A tyrosine on one of the target's helices, with a glutamate one turn before it and an arginine one turn after, marks the binding site in this study. The target was a PadR family transcriptional regulator from Stappiaceae, or possibly one domain of it, and the binder was a 77-residue minibinder. Every structure here was predicted, and every effect on binding was computed from those models rather than measured.

Target sequence: MKDGVASSDSIQVQLKKGALELCVLAMLSRKESYAYEISSALAEAVGIGESTIYPLMRRMQKEGLVKSRLVESSNGPSRKYYTLTHAGRQRLEQQTRDWRAFMTSVNHILGDSR

Starting binder: SLFTEEGRKKLARQIYQIFGKYGKPEEGKAHAKKVADGTATKADLEKITKMLKIMADDDDPDEQEAADLVEKAAKAA

In silico complex, binder last:
């Protein structure tokens, strides 16, 4: 990212990146996926691209939150699929609670009645 | 060598396998054909390099080698 320019787009990107691990964890909790499926879904939903998703997947695997397996194909190259580990599911539960508590606090400060 | 037919075919196979592994089999097939045939432009090779550096596992020496070779080819093109 180029330094020296602050904008609403830059702030919006920072907010999206803060939730990105949570989004990946949530997706994998519903079914195993390979990285392109995750990258495509997140690009469509929140505008986060593959240059962010692939390094994130590697980091999450190194942290033990996801594991991978190589699925062979007789008609083409093998594919690397990811699934959540037990630690990944625990992280998802904790991050979901933290995210929801944070959003409740932010909404309160913004003046939402409740 | 990347300038020999054998070298281009070997690198093309690596590109095909890596792109497929990370969920881009059609893109990888198209790139591999251009590399094997010797018809990949400098712009093609730069695009392949960028994508390999994004996808390739830091701890996989074969994937890192493929990315380095394509980058060298892009600089030479």
């Amino acid at each position: 990212m180029k330094d020296g320019v602050a904008s609403s787009d830059s702030i919006q990107v920072q907010l999206k990146k803060g939730a990105l691990e949570l989004c990946v964890l949530a997706m994998l909790s519903r079914k195993e996926s390979y990285a392109y499926e995750i990258s495509s879904a997140l690009a469509e939903a929140v505008g986060i691209g593959e240059s962010t998703i692939y390094p994130l997947m590697r980091r999450m695997q190194k942290e033990g939150l996801v594991k991978s397996r190589l699925v062979e194909s007789s008609n083409g190259p093998s594919r690397k699929y990811y699934t959540l580990t037990h630690a990944g599911r625990q992280r998802l539960e904790q991050q979901t609670r933290d995210w929801r508590a944070f959003m409740t606090s932010v909404n309160h400060i913004l003046g939402d009645s409740r | 060598s990347l300038f020999t037919e054998e070298g281009r075919k070997k690198l093309a196979r690596q590109i095909y396998q890596i792109f497929g592994k990370y969920g881009k089999p059609e893109e990888g097939k198209a790139h591999a054909k251009k590399v094997a045939d010797g018809t990949a432009t400098k712009a093609d090779l730069e695009k392949i390099t960028k994508m390999l550096k994004i996808m390739a596992d830091d701890d996989d020496p074969d994937e890192q080698e493929a990315a380095d070779l394509v980058e060298k080819a892009a600089k030479a093109a």

That tyrosine was the target's Y54. In the starting model, the binder's first and third helices both reached it, and the first also met a target loop and strand running from P77 to K80. All mutations were made in the binder. Each mutant was built from, and compared with, the reference, meaning the best design up to that point.

The first mutant combined Y16W and M55I. Binder Y16 had rested on target P77, while M55 had lain against target Y54 and made a backbone hydrogen bond to target R58. All told, the mutant was predicted to bind more strongly, and it became the reference. W16 covered target G76 as well as P77, and I55 kept the methionine's contacts. The broader indole ring may have suited this glycine-proline loop, although neither mutation was tested alone.

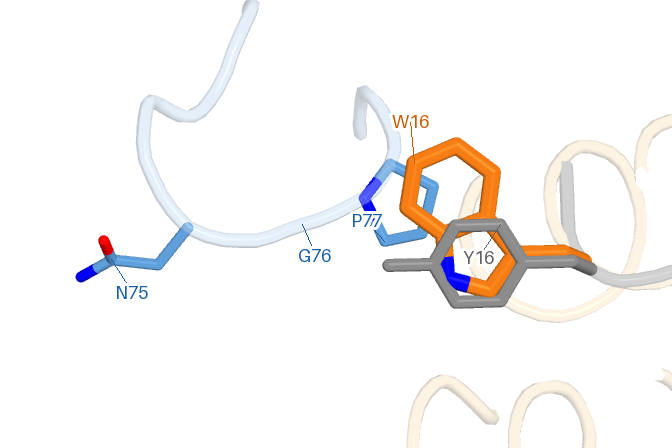
Y16W beside target N75, G76 and P77, with the old side chain in gray, the new one in orange and target residues in blue. In every panel, a dashed line is a polar contact in that particular model; some don't hold up in repeat predictions, and the text doesn't count them.

D57Q changed a binder loop aspartate that had only grazed target R58 and K80. Following this mutation, the binder was expected to hold the target far less tightly, and the reference stood. The glutamine brushed target R58, Q61, K80 and Y82 without engaging them firmly. Such faint contacts did not explain so large a loss, but a negative charge near two basic residues may have helped even at a distance.

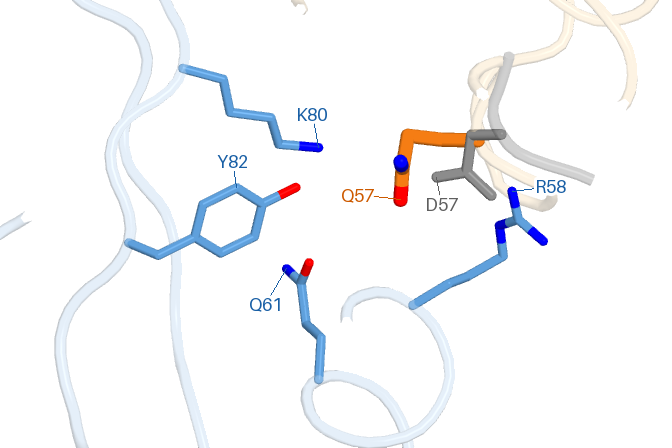
D57Q among target R58, Q61, K80 and Y82.

Y22H replaced a tyrosine in the binder's first helix that had pressed against target Y54 and K80, with a backbone hydrogen bond to Y54. Computed against the reference, the outcome was positive for binding, and H22 was carried forward. The histidine kept the hydrogen bond but gave up both packing contacts. A smaller, more polar ring perhaps fitted the space more comfortably, since touching the target is not always favorable.

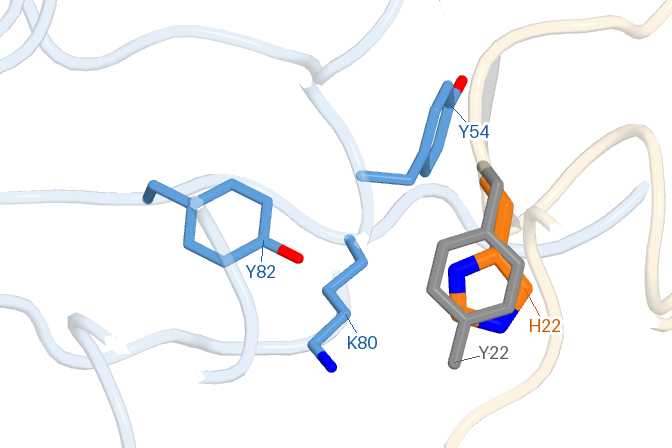
Y22H next to target Y54, K80 and Y82.

K10S and K24S exchanged two binder lysines for serines. K10, in the first helix, had no lasting target contact, while K24, in the following loop, had formed a salt bridge with target E50. The pair made predicted binding stronger, and both joined the reference. S10 remained out of contact, and S24 settled against target Y36. Backbone hydrogen bonds from binder G20 and G23 to target Y34 gave way to one from G20 to target R79 and another joining the backbones of binder H22 and target Y36. A short residue at 24 plausibly let this segment reseat, though K10S may have contributed.

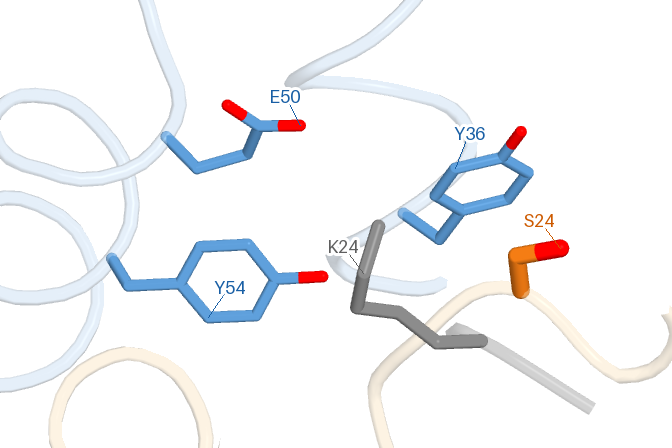
K24S near target Y36, E50 and Y54.

K21F came with D57I. Binder K21, in the first helix, had lain against target L70 and K80 and made backbone-to-backbone hydrogen bonds with S78 and K80. Binder D57 by now had a salt bridge to target K80. Taken together, the mutations gave weaker modelled binding and were dropped. F21 kept the lysine's contacts and added packing against target S78, while I57 leaned on target Y54 and R58. Binder D58 and D59 found new salt bridges, but binder I54 and A56 lost their backbone hydrogen bonds to target R58. As with D57Q, removing the charge was a plausible cause, though F21 could not be excluded.

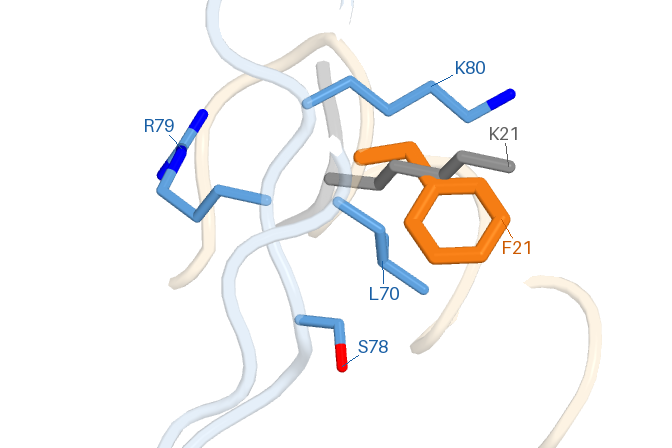
K21F alongside target L70, S78, R79 and K80.

I55L and D58R altered the binder's third helix and the loop after it. I55 had touched target Y54, and binder D58 had nestled against target R58, with salt bridges to both R58 and K62. After these changes, the binder was predicted to bind less tightly, so neither was kept. L55 still met Y54, but the new arginine scarcely reached target R58, and binder G20 and A56 lost their backbone hydrogen bonds to the target. Repulsion from the basic patch seemed a likelier cause than the conservative leucine swap.

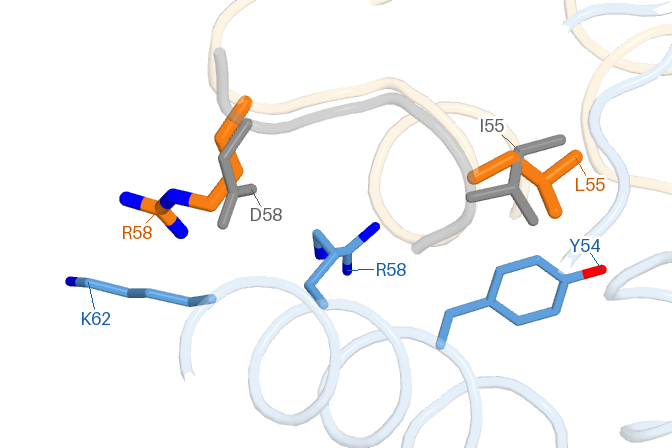
I55L and D58R with target Y54, R58 and K62.

S24Y and I55D changed the binder residues that had rested on target Y36 and Y54, respectively. Relative to the reference, the computed outcome was strongly negative, and the mutant was set aside. It could not be placed reliably on the target, so no new contacts could be read. Aspartate at 55 would put a charge where a hydrocarbon had covered an aromatic ring, and tyrosine at 24 might crowd the loop.

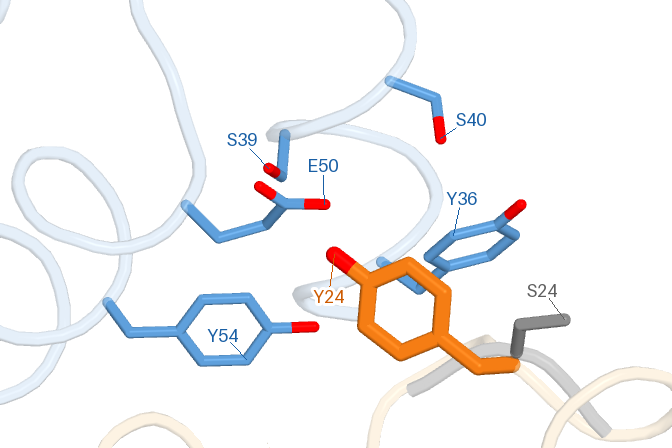
S24Y, with the mutant laid onto the reference's pose, near target Y36, S39, S40, E50 and Y54.

G20D was paired with S24I. Binder G20 had made a backbone hydrogen bond to target R79, and S24 had touched target Y36. These mutations made predicted binding much weaker and were discarded. D20 kept the hydrogen bond and added a salt bridge to target R79 and contact with P77, while I24 still met Y36. However, binder K21 left target L70, and the backbone pairings of K21 with target S78 and of H22 with target Y36 broke. Added bulk at either position may have pried the backbones apart, at a cost the salt bridge could not repay.

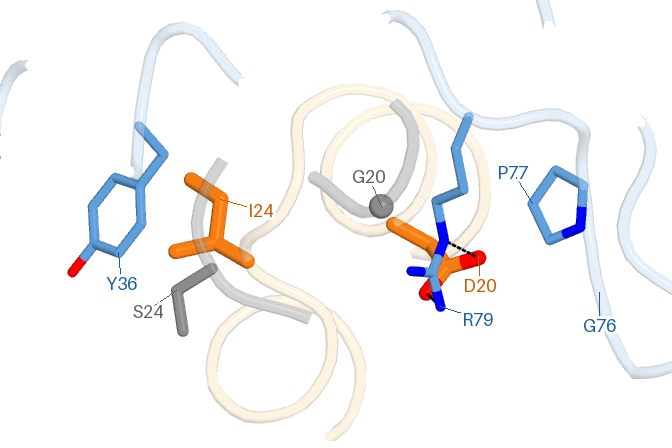
G20D and S24I with target Y36, G76, P77 and R79.

L2I changed a residue near the binder's N-terminus that had no regular contact with the target. Overall, this mutant was predicted to bind about as well as the reference, which was retained. The isoleucine also stayed off the interface, presumably the reason it mattered so little.

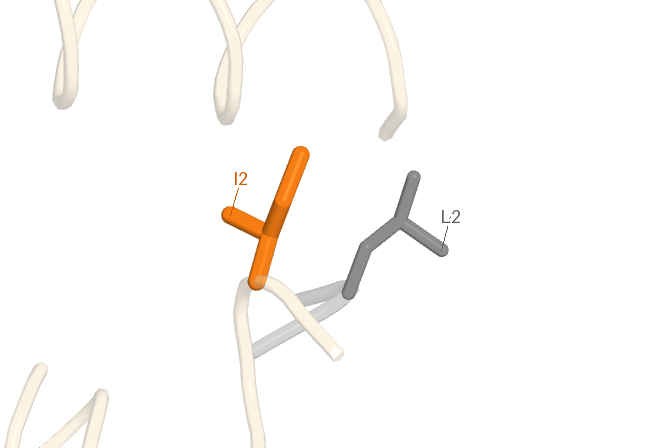
L2I, with the old binder laid onto the new pose and no target residue close enough to draw.

S24P and I55M revisited the binder residues lying against target Y36 and Y54. With both in place, the binder was expected to hold about as tightly as the reference, which stayed unchanged. P24 and M55 kept those same partners, although binder D58 no longer lay against target R58. A compact residue at 24 and a hydrophobic one at 55 apparently remained acceptable.

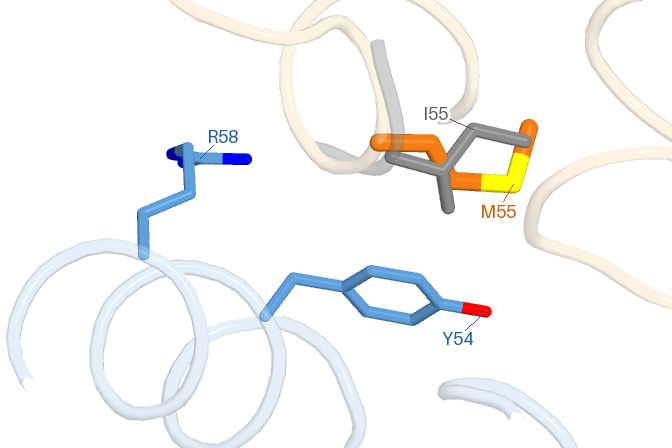
I55M beside target Y54 and R58.

S24K with I55M started from those same contacts with target Y36 and Y54. Set against the reference, the computed result was sharply negative for binding, and the pair was rejected. M55 met Y54, and K24 touched Y36 and recovered its salt bridge to target E50. Yet the backbone hydrogen bonds from binder G20 to target R79 and from H22 to target Y36 vanished. This mutant differed from the preceding one only at 24, which implicated the lysine. Its long side chain probably prevented the close backbone fit.

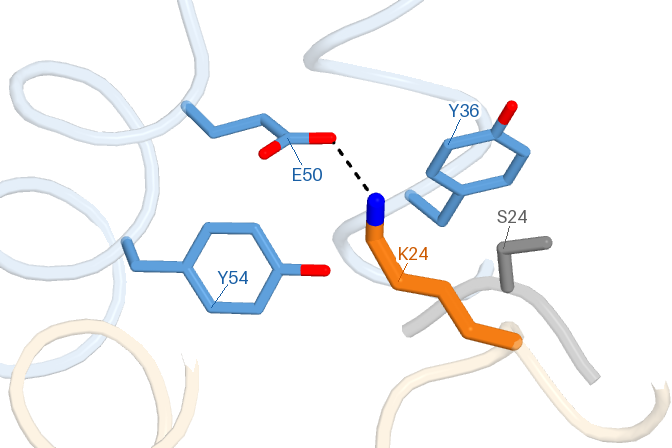
S24K with target Y36, E50 and Y54.

G20A and D59L replaced the binder glycine whose backbone bonded to target R79 and a loop aspartate that only skimmed target K62. They made modelled binding far weaker and were not adopted. No dependable model of the complex emerged. Even a methyl group may have been too much at 20, in keeping with the G20D mutant, but losing an acid near the basic patch could also have mattered.

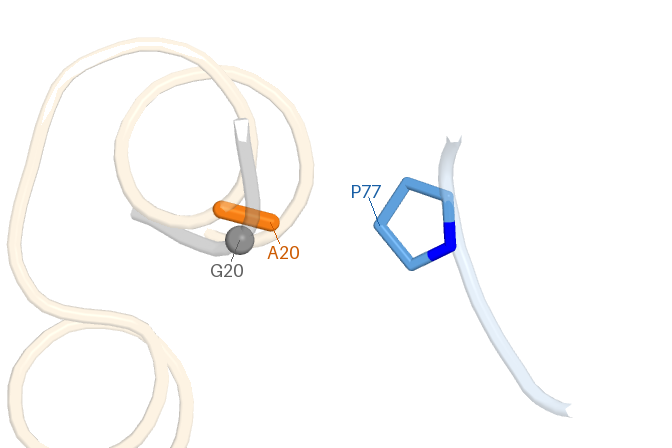
G20A next to target P77.

I55D was then combined with D58A. Binder I55 had covered target Y54, and binder D58 had formed salt bridges with target R58 and K62. In sum, the mutant was predicted to bind far more weakly, and the reference held. Its placement was too uncertain to assign contacts. Both mutants carrying D55 ended this way, suggesting that charge was unwelcome against Y54, although alanine at 58 also could not form the salt bridges.

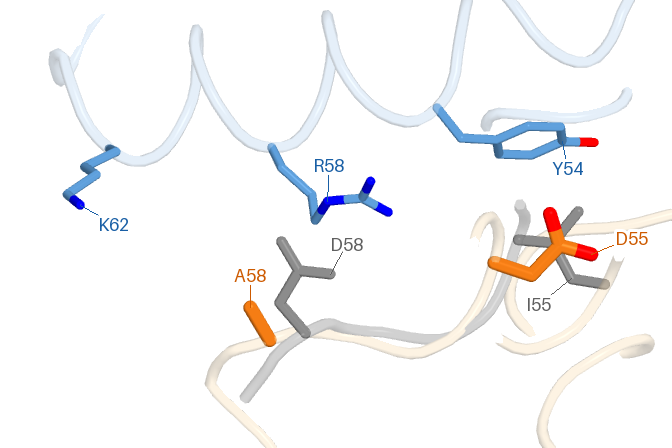
I55D and D58A near target Y54, R58 and K62.

I18V shortened a side chain in the binder's first helix that had no consistent target contact. Following the mutation, predicted binding was about as tight as before, and the reference kept I18. Valine likewise made no lasting contact, and the helix seemed to tolerate losing one carbon.

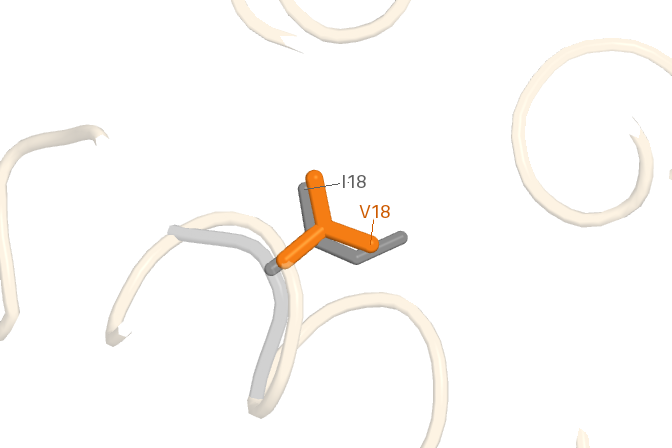
I18V, with no target residue near enough to be shown.

Q17W and H22S both lay in the binder's first helix. Q17 had just reached target P77, while H22 had made backbone hydrogen bonds with target Y36 and Y54. The computed comparison with the reference came out negative for binding, and neither was retained. W17 spread over target P77 and S78. S22 kept the bond to Y54 but lost the one to Y36, and binder A56 lost its bond to target R58. Serine may have been too small to hold the segment in place, though the tryptophan's effect was not separated.

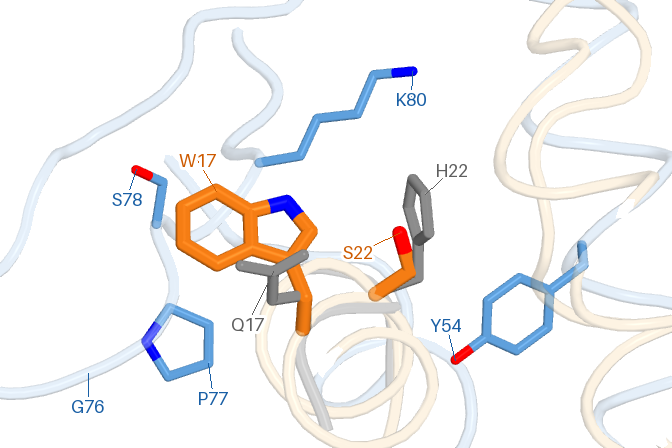
H22S and Q17W with target Y54, G76, P77, S78 and K80.

H22L and D58Y replaced that same histidine, bonded to target Y36 and Y54, and the aspartate paired with target R58 and K62. Together they made predicted binding much weaker, leaving the reference in place. L22 kept the Y54 bond and leaned on target K80 but lost the Y36 pairing, while binder G20 switched from target R79 to Y34. Binder Y58 touched target R58 without either salt bridge. Both the shifted backbone and the missing charge may have contributed.

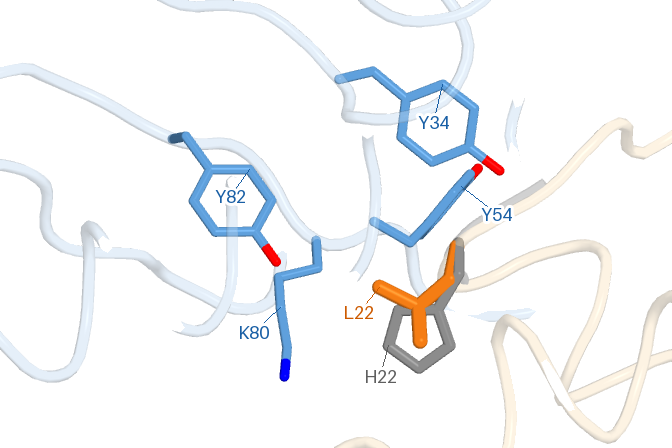
H22L among target Y34, Y54, K80 and Y82.

The best design overall carried K10S, Y16W, Y22H, K24S and M55I. Its interface was modelled with confidence, and its predicted binding was far better than that of the starting binder.

Final binder: SLFTEEGRKSLARQIWQIFGKHGSPEEGKAHAKKVADGTATKADLEKITKMLKIIADDDDPDEQEAADLVEKAAKAA

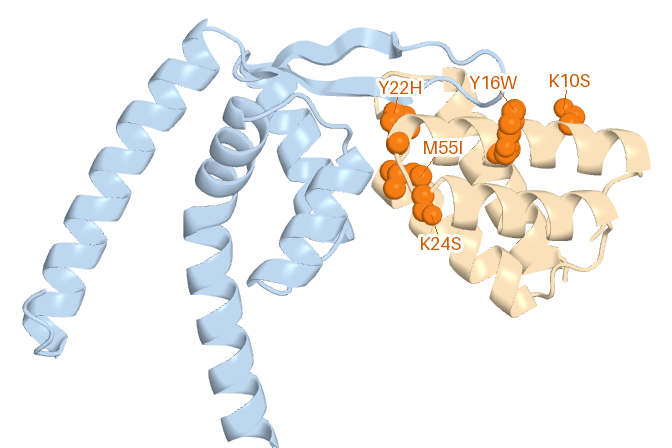
The whole final complex, with the target in pale blue, the binder in pale orange and the side chains changed from the start as orange spheres.

For this target, the predictions favor a close backbone fit, with binder G20 bonded to target R79, K21 to target S78 and K80, and H22 to target Y36 and Y54. That fit went with glycine at 20, histidine at 22 and a compact serine or proline at 24. They also favor hydrophobic cover for target Y54 from binder positions 54 and 55, and possibly a broad aromatic ring at 16 over target G76 and P77. Acidic residues at binder 57 and 58 appear to suit the target's basic R58, K62 and K80.

The predictions argue against lysine at 24 and against neutralizing 57. With less certainty, because those mutations came in pairs, they also disfavor a side chain at 20, other bulky residues at 24, a charge at 55 and loss of the acid at 58. A new salt bridge or extra packing was a poor trade in these models whenever backbone hydrogen bonds to the target were lost with it.